Engineer: The target is the HigA-family addiction module antidote protein from Eubacteriales: MMDLEPISPGEILQEEFLNPLNITAYRLAKEIHIPQSRISDILSGKRGITADTAMRFAMYFGTTPQFWLNIQNQYDLDMLKVSGKIVNMSDIRPYNLMQG

The starting nanobody, numbered sequentially along its chain, is: QWQLVESGGGLVQAGGSLRLSCTASGFDIRLYVMGWYRQTAGNEREWVAFILTARRIQYADSVKGRFTISRDNAKNTVYLQMNSLKPEDTAVYYCAAIDKASLSSLNIIFDYWGQGTPVTVSS

Computed backbone of the complex, before any changes:
Amino acid sequence: MMDLEPISPGEILQEEFLNPLNITAYRLAKEIHIPQSRISDILSGKRGITADTAMRFAMYFGTTPQFWLNIQNQYDLDMLKVSGKIVNMSDIRPYNLMQG
Amino acid sequence: QWQLVESGGGLVQAGGSLRLSCTASGFDIRLYVMGWYRQTAGNEREWVAFILTARRIQYADSVKGRFTISRDNAKNTVYLQMNSLKPEDTAVYYCAAIDKASLSSLNIIFDYWGQGTPVTVSS
Repeated sequence: MMDLEPISPGEILQEEFLNPLNITAYRLAKEIHIPQSRISDILSGKRGITADTAMRFAMYFGTTPQFWLNIQNQYDLDMLKVSGKIVNMSDIRPYNLMQG
Repeated sequence: QWQLVESGGGLVQAGGSLRLSCTASGFDIRLYVMGWYRQTAGNEREWVAFILTARRIQYADSVKGRFTISRDNAKNTVYLQMNSLKPEDTAVYYCAAIDKASLSSLNIIFDYWGQGTPVTVSS
């Protein structure tokens, strides 16, 4: 079992796509037709990936849009767990589905 | 079809070196976490190393400083350079992969496995 800090979609974008392909944030933003500030915010972790952005990344890099959206979902869940916010949810009682 | 094929195993004297290779077909290793496990007879597979990105590489304590994981994305191949080998490194070495999109970074469980390449380190 490996113990890792949560990995953001921005880190994946930077380390696995931009750096190896020698693509700047400026060039990416220009070629997928979104503001550079959106790319910068994604790279820094200030902004999550929406369906629109996931589709643009998929078209540009040759992935599925689900690749980016699933990474975002896992990141959000991991961040929730490491933040301790789940303690604030401990009083949520499951609905008893067997009674309807 | 999906396939991971290990190579480079063999017999080596203690203190020696080997380089294992794992070539993937049917998927792009850039989209996957790649790792190495090993297994001795009668025991469960033991984690050795994984590479998630160029900057996120981890090793089991038993191999730190002696083994190096790397990859060549153009060849769709991941490597394990094993230096200063000891008899206790004798095992079948397995390449493993999981889609980064299926990854919980708090609990990485590999879905795809190669057939293994045996390594024997003689004393």

Analyst: All the structures and shifts in binding discussed here come from prediction, not measurement.

Engineer: What does L106F do in the binder's CDR3?

Analyst: It is predicted to be neutral. Phenylalanine lies against the same helical patch as leucine, target D78, K81 and V82, so the ring reaches nothing new. Binder S104 also loses its hydrogen bond to target D78. The parent sequence keeps leucine.

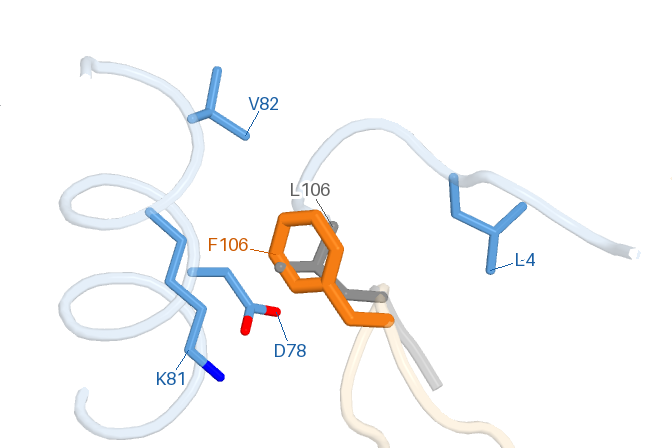
L106F is shown with the old side chain in gray, the new one in orange, and target L4, D78, K81 and V82 in blue. Throughout, dashed lines are the polar contacts of just the one model drawn; only those that persist from model to model count as bonds in the text.

Engineer: How does A101V fare in the same loop?

Analyst: That change is predicted to be deleterious and is dropped. Alanine rests against target F67, while valine cannot be placed reliably. A branched side chain may be too bulky there, though that is only an inference.

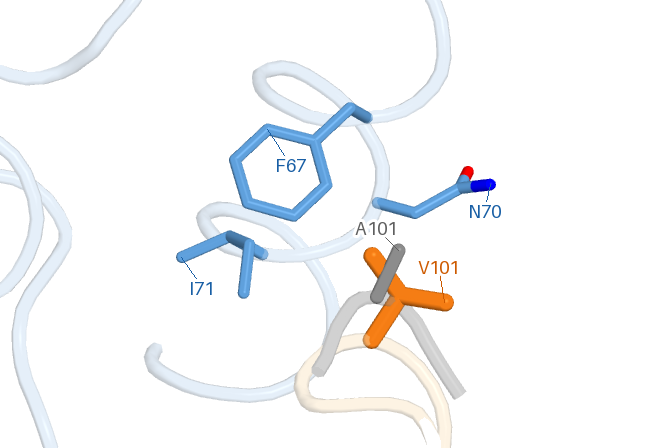
A101V is shown beside target F67, N70 and I71.

Engineer: What about R56N in CDR2?

Analyst: The prediction is neutral. Arginine forms a salt bridge with target E11 and hydrogen bonds to the target backbone at E5 and P6, whereas the shorter asparagine only grazes L4, I7 and E11. Binder Q58 and S105 lose hydrogen bonding too. Possibly in compensation, binder T53 now bonds to target E11 and binder L52 meets target L4. Arginine stays.

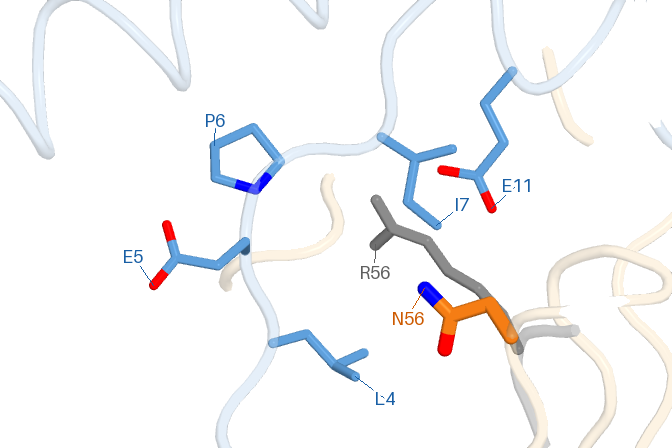
R56N appears with target L4, E5, P6, I7 and E11.

Engineer: And Q58K/L103F/S105A, spanning CDR2 and CDR3?

Analyst: This candidate is predicted to be beneficial and becomes the parent sequence. Position 58 trades a hydrogen bond to the backbone of target D3 for contact with L4. F103 settles against target I7, which leucine only brushed. A105 gives up serine's side-chain hydrogen bond to target D78, keeps the backbone one, and touches L4. Elsewhere, binder T53 and S104 gain contact with target E11 and Q74 respectively, while binder F50 leaves target L4. Better coverage of the target's hydrophobic L4 and I7 is a plausible reason, but no single change can take the credit.

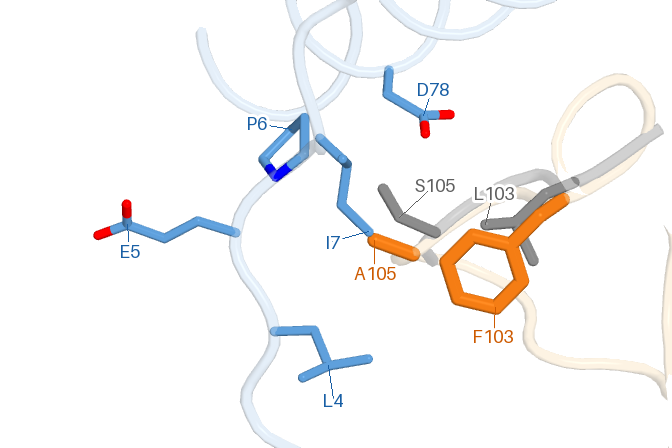
S105A and L103F are shown with target L4, E5, P6, I7 and D78.

Engineer: What happens with R30S in CDR1?

Analyst: It is predicted to be neutral and is not kept. In this parent sequence, arginine merely skims target E16, F17 and F61, and serine skims E16. There seems to be little to lose at this edge.

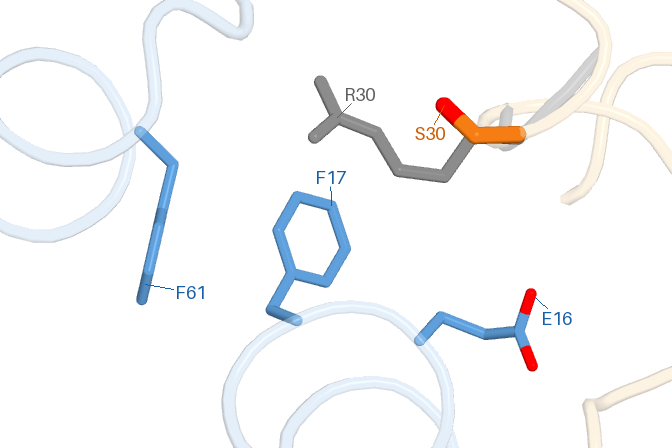
R30S is shown near target E16, F17 and F61.

Engineer: How about T53N in CDR2?

Analyst: The predicted effect is deleterious, so threonine stays. Both residues hydrogen bond to target E11, but threonine fits against E11, E15 and E16, and asparagine against E15 alone. Binder A54 also loses its backbone hydrogen bond to target E16, and binder K100 loses packing with target E16 and F67. New contacts with target L4 and P6 apparently do not make up for this. Threonine's compact, branched shape may help seat its neighbours.

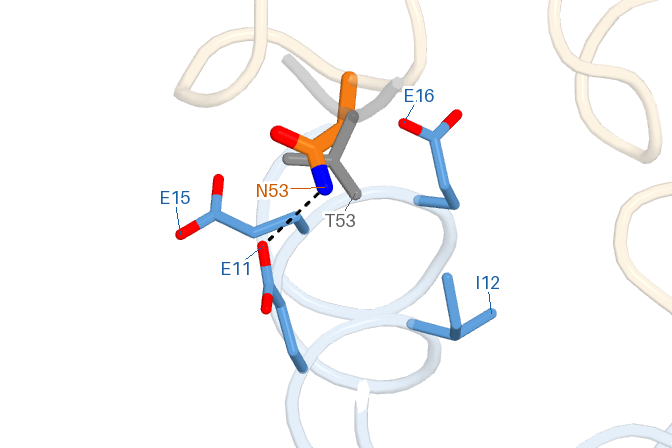
T53N appears beside target E11, I12, E15 and E16.

Engineer: What does A105L do in CDR3?

Analyst: It is predicted to be deleterious. Alanine touches target L4 while its backbone bonds to D78. Leucine gives up both for contact with target I7, and binder I108 comes away from target L4. The larger side chain probably displaces the loop, and it is not carried forward.

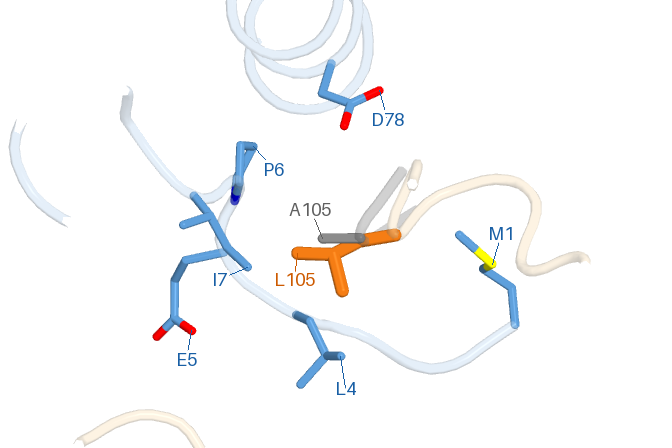
A105L is shown with target M1, L4, E5, P6, I7 and D78.

Engineer: And A105Y?

Analyst: Tyrosine is also predicted to be deleterious, so alanine remains. The ring spreads along target L4, E5, P6 and I7, but the backbone bond to D78 disappears. Binder F103 loses target I7, and binder S104 loses target Q74. Wider contact at one position seems to come at the expense of the surrounding loop.

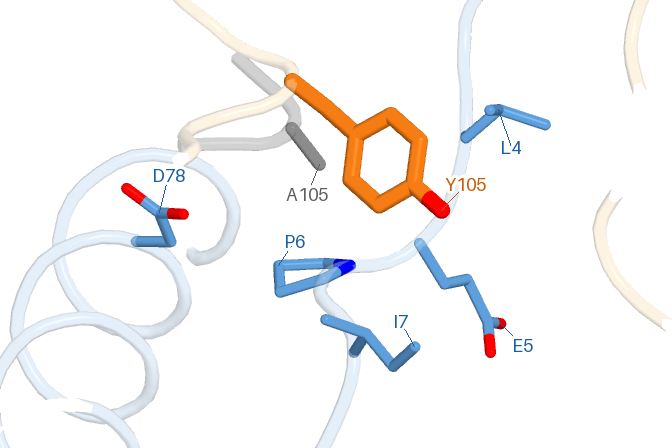
A105Y is shown with target L4, E5, P6, I7 and D78.

Engineer: What comes of F50L in CDR2?

Analyst: This change is predicted to be beneficial and joins the parent sequence. Both side chains lean on target M2, and the only other difference is that binder T53 loses packing with target E11. The contacts do not explain the gain.

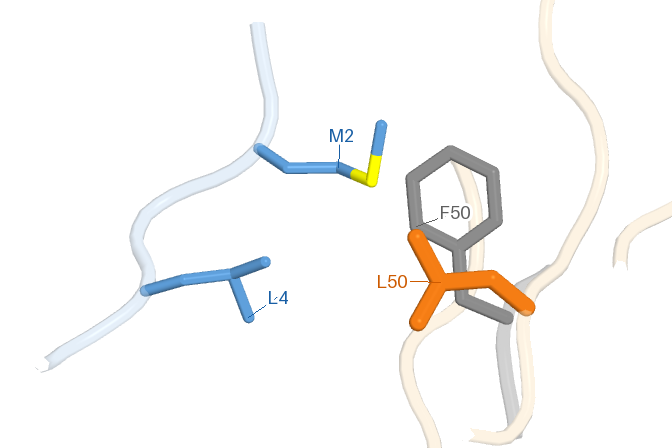
F50L appears next to target M2 and L4.

Engineer: How does K100Y fare in CDR3?

Analyst: It comes out neutral in the prediction. Lysine lies along target I12, E16 and F67 and forms a salt bridge with E16. Tyrosine loses the charge pairing but keeps that packing and extends it to target I71, which may be an even trade. Lysine is retained.

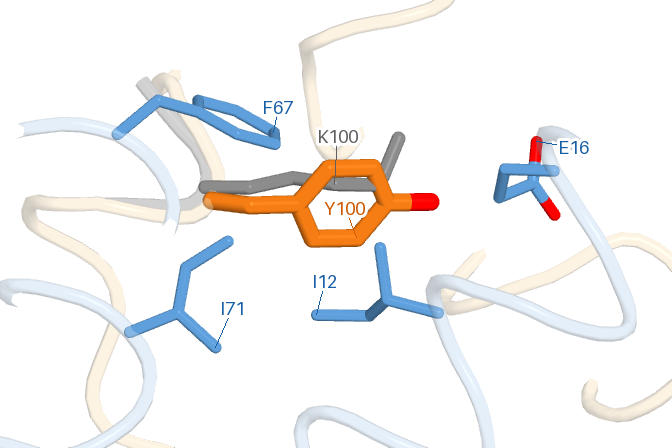
K100Y is shown among target I12, E16, F67 and I71.

Engineer: And the smaller K100V?

Analyst: That too is predicted to be neutral and is not adopted. Valine leaves target E16 but touches I12, F67 and I71. As with tyrosine, binder T53 shifts from target E16 to E11. What lysine, tyrosine and valine share is nonpolar contact with target I12 and F67, suggesting that the salt bridge is replaceable.

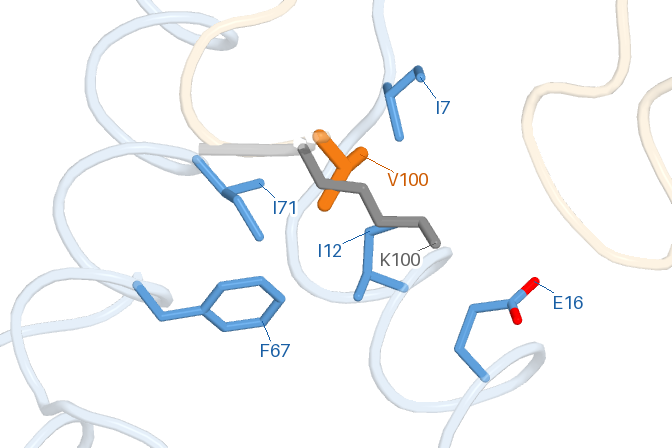
K100V is shown among target I7, I12, E16, F67 and I71.

Engineer: What about the neighbouring change, D99S?

Analyst: It is predicted to be beneficial, giving a new parent sequence. Aspartate only grazes target F67, and serine has no lasting contact with the target, so direct contacts offer no explanation. Removing a negative charge near a hydrophobic patch on an acidic surface might help, or the loop might adopt its shape more easily, but both ideas are conjecture.

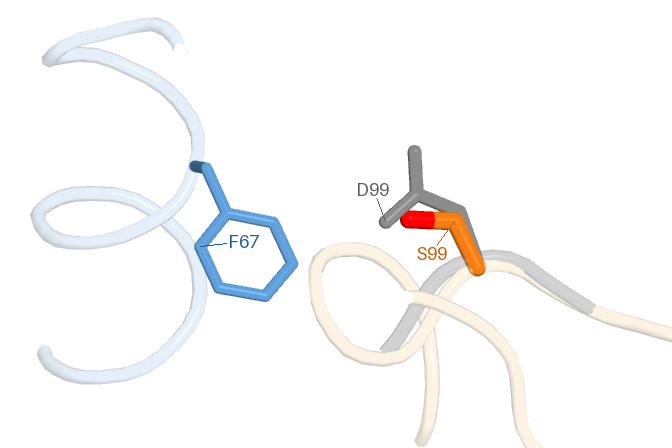
D99S appears with target F67.

Engineer: What does L50F/I98V/K100Y do?

Analyst: The combination is predicted to be neutral, and the parent sequence stands. Position 50 still touches target M2, position 98 stays clear of the target, and Y100 covers target I12, E16, F67 and I71 as lysine does, minus the salt bridge. Binder T53 moves from target E16 to I7 and E11, binder L52 leaves target I7, and binder A105 loses its backbone bond to target D78. Restoring F50 shows no net cost here, so leucine's advantage may depend on context.

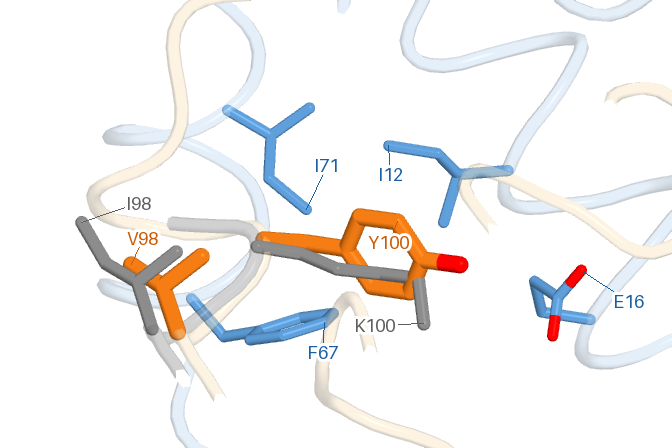
K100Y and I98V are shown with target I12, E16, F67 and I71.

Engineer: And I98V alone?

Analyst: Alone it is also predicted to be neutral. Neither of these similar branched side chains holds a contact with the target, and isoleucine stays.

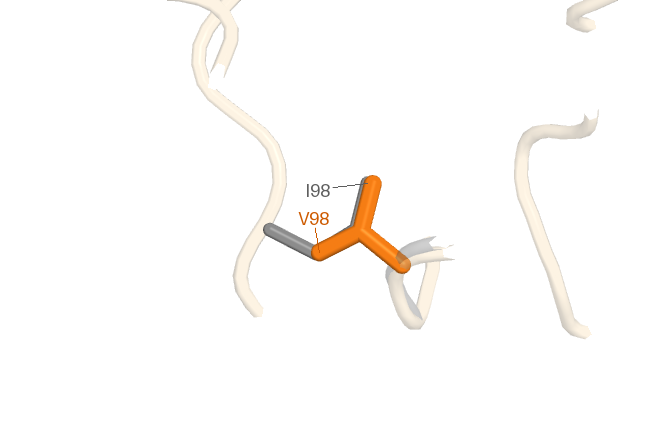
I98V is shown with no target residue close enough to draw.

Engineer: How about I109E in CDR3?

Analyst: The predicted effect is neutral, and the change is set aside. It replaces a hydrophobic residue with an acidic one, but neither engages the target, which probably explains the tolerance.

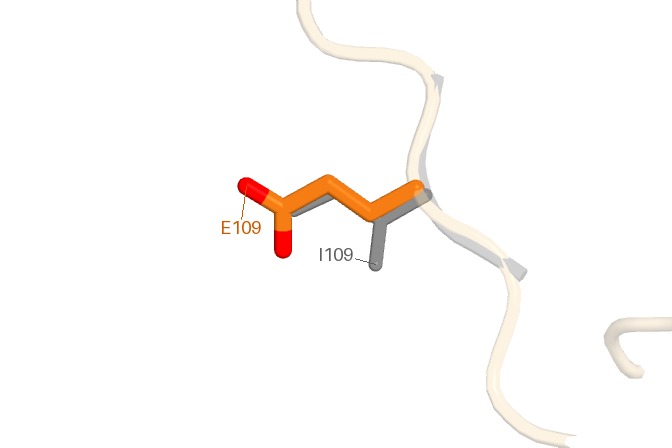
I109E appears without any target residue in drawing range.

Engineer: What does I57K do in CDR2?

Analyst: It is predicted to be neutral and is not kept. Although binder R56 and K58 both reach the target, neither isoleucine nor lysine does so steadily from between them. Extra positive charge without a partner appears to add little.

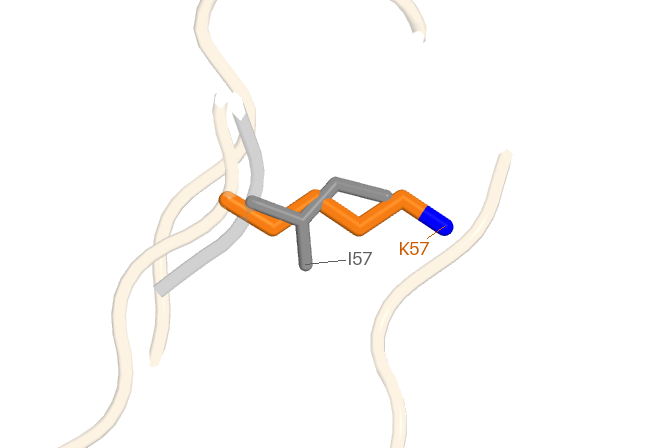
I57K is shown with no target residue near enough to include.

Engineer: How does A105Y fare in the present parent sequence?

Analyst: Again it is predicted to be deleterious and is dropped. Tyrosine contacts target L4, E5, P6 and V82, but the backbone bond to D78 is lost, and binder L106 comes off target D78 and V82. Bulk here once more seems to unseat nearby loop residues.

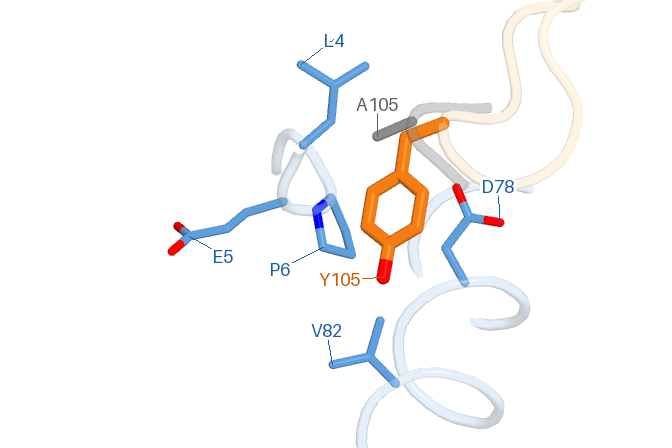
A105Y appears with target L4, E5, P6, D78 and V82.

Engineer: What about A54G/I98T/A105S?

Analyst: Together they are predicted to be deleterious, and none is kept. G54 preserves the backbone hydrogen bond to target E16, and position 98 remains off the target. S105 still touches target L4 and gains hydrogen bonds to the backbone of L4 and E5, but loses the bond to D78. Glycine's flexibility, threonine's polarity or serine's different bonding could each be responsible, and this candidate cannot separate them.

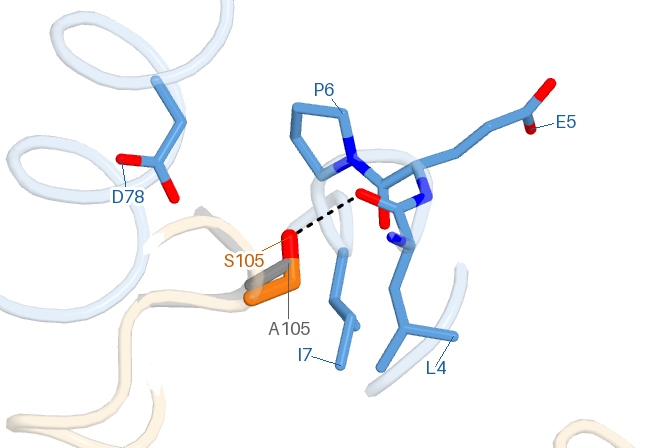
A105S is shown with target L4, E5, P6, I7 and D78.

Engineer: And R30Y in CDR1?

Analyst: That change is predicted to be neutral, so arginine remains. Here arginine rests against target E16, while tyrosine rests against F17 instead, apparently an even exchange.

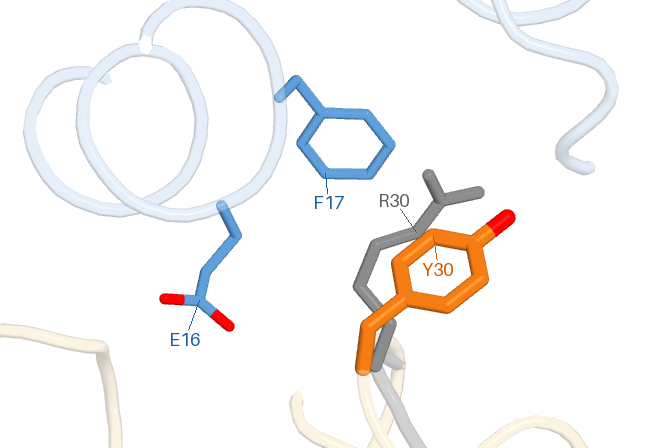
R30Y is shown beside target E16 and F17.

Engineer: Which design comes out best overall?

Analyst: The one carrying F50L/Q58K/D99S/L103F/S105A. It is predicted to be far better than the starting nanobody, with moderate confidence in the modelled interface. Its sequence is: QWQLVESGGGLVQAGGSLRLSCTASGFDIRLYVMGWYRQTAGNEREWVALILTARRIKYADSVKGRFTISRDNAKNTVYLQMNSLKPEDTAVYYCAAISKASFSALNIIFDYWGQGTPVTVSS

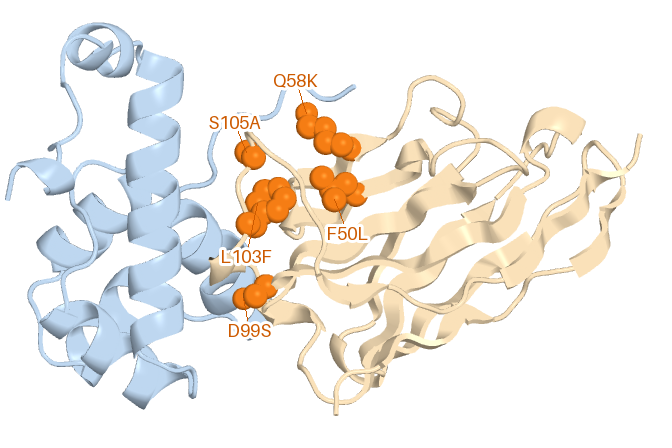
The whole final complex is shown with the target in pale blue, the binder in pale orange, and the side chains that differ from the start as orange spheres.

Engineer: So what does this target want from a binder?

Analyst: The predictions favor nonpolar cover for its N-terminal stretch. Binder W47, L50 and I108 meet target M2, binder L52 and F103 cover target L4 and I7, and binder K58 and A105 add contact with target L4. Another hydrophobic patch, around target F67, takes binder L31, A101 and position 100, where lysine, tyrosine or valine serves about equally. Binder L106 lies against target D78, K81 and V82, and a ring there adds nothing.

The target's acidic residues take polar partners. Binder R55 pairs with target E15, binder R71 and K100 with target E16, and binder R56 with target E11, although the salt bridges from 56 and 100 each look replaceable. Binder S104 and the backbone of A105 hydrogen bond to target D78.

On the binder, the predictions favor threonine over asparagine at 53, serine over aspartate at 99, and alanine at 101 and 105, while the single changes tried at 30, 57, 98 and 109 make little difference. Above all, they argue against added bulk where CDR3 sits close to the target: valine at 101, and leucine or tyrosine at 105.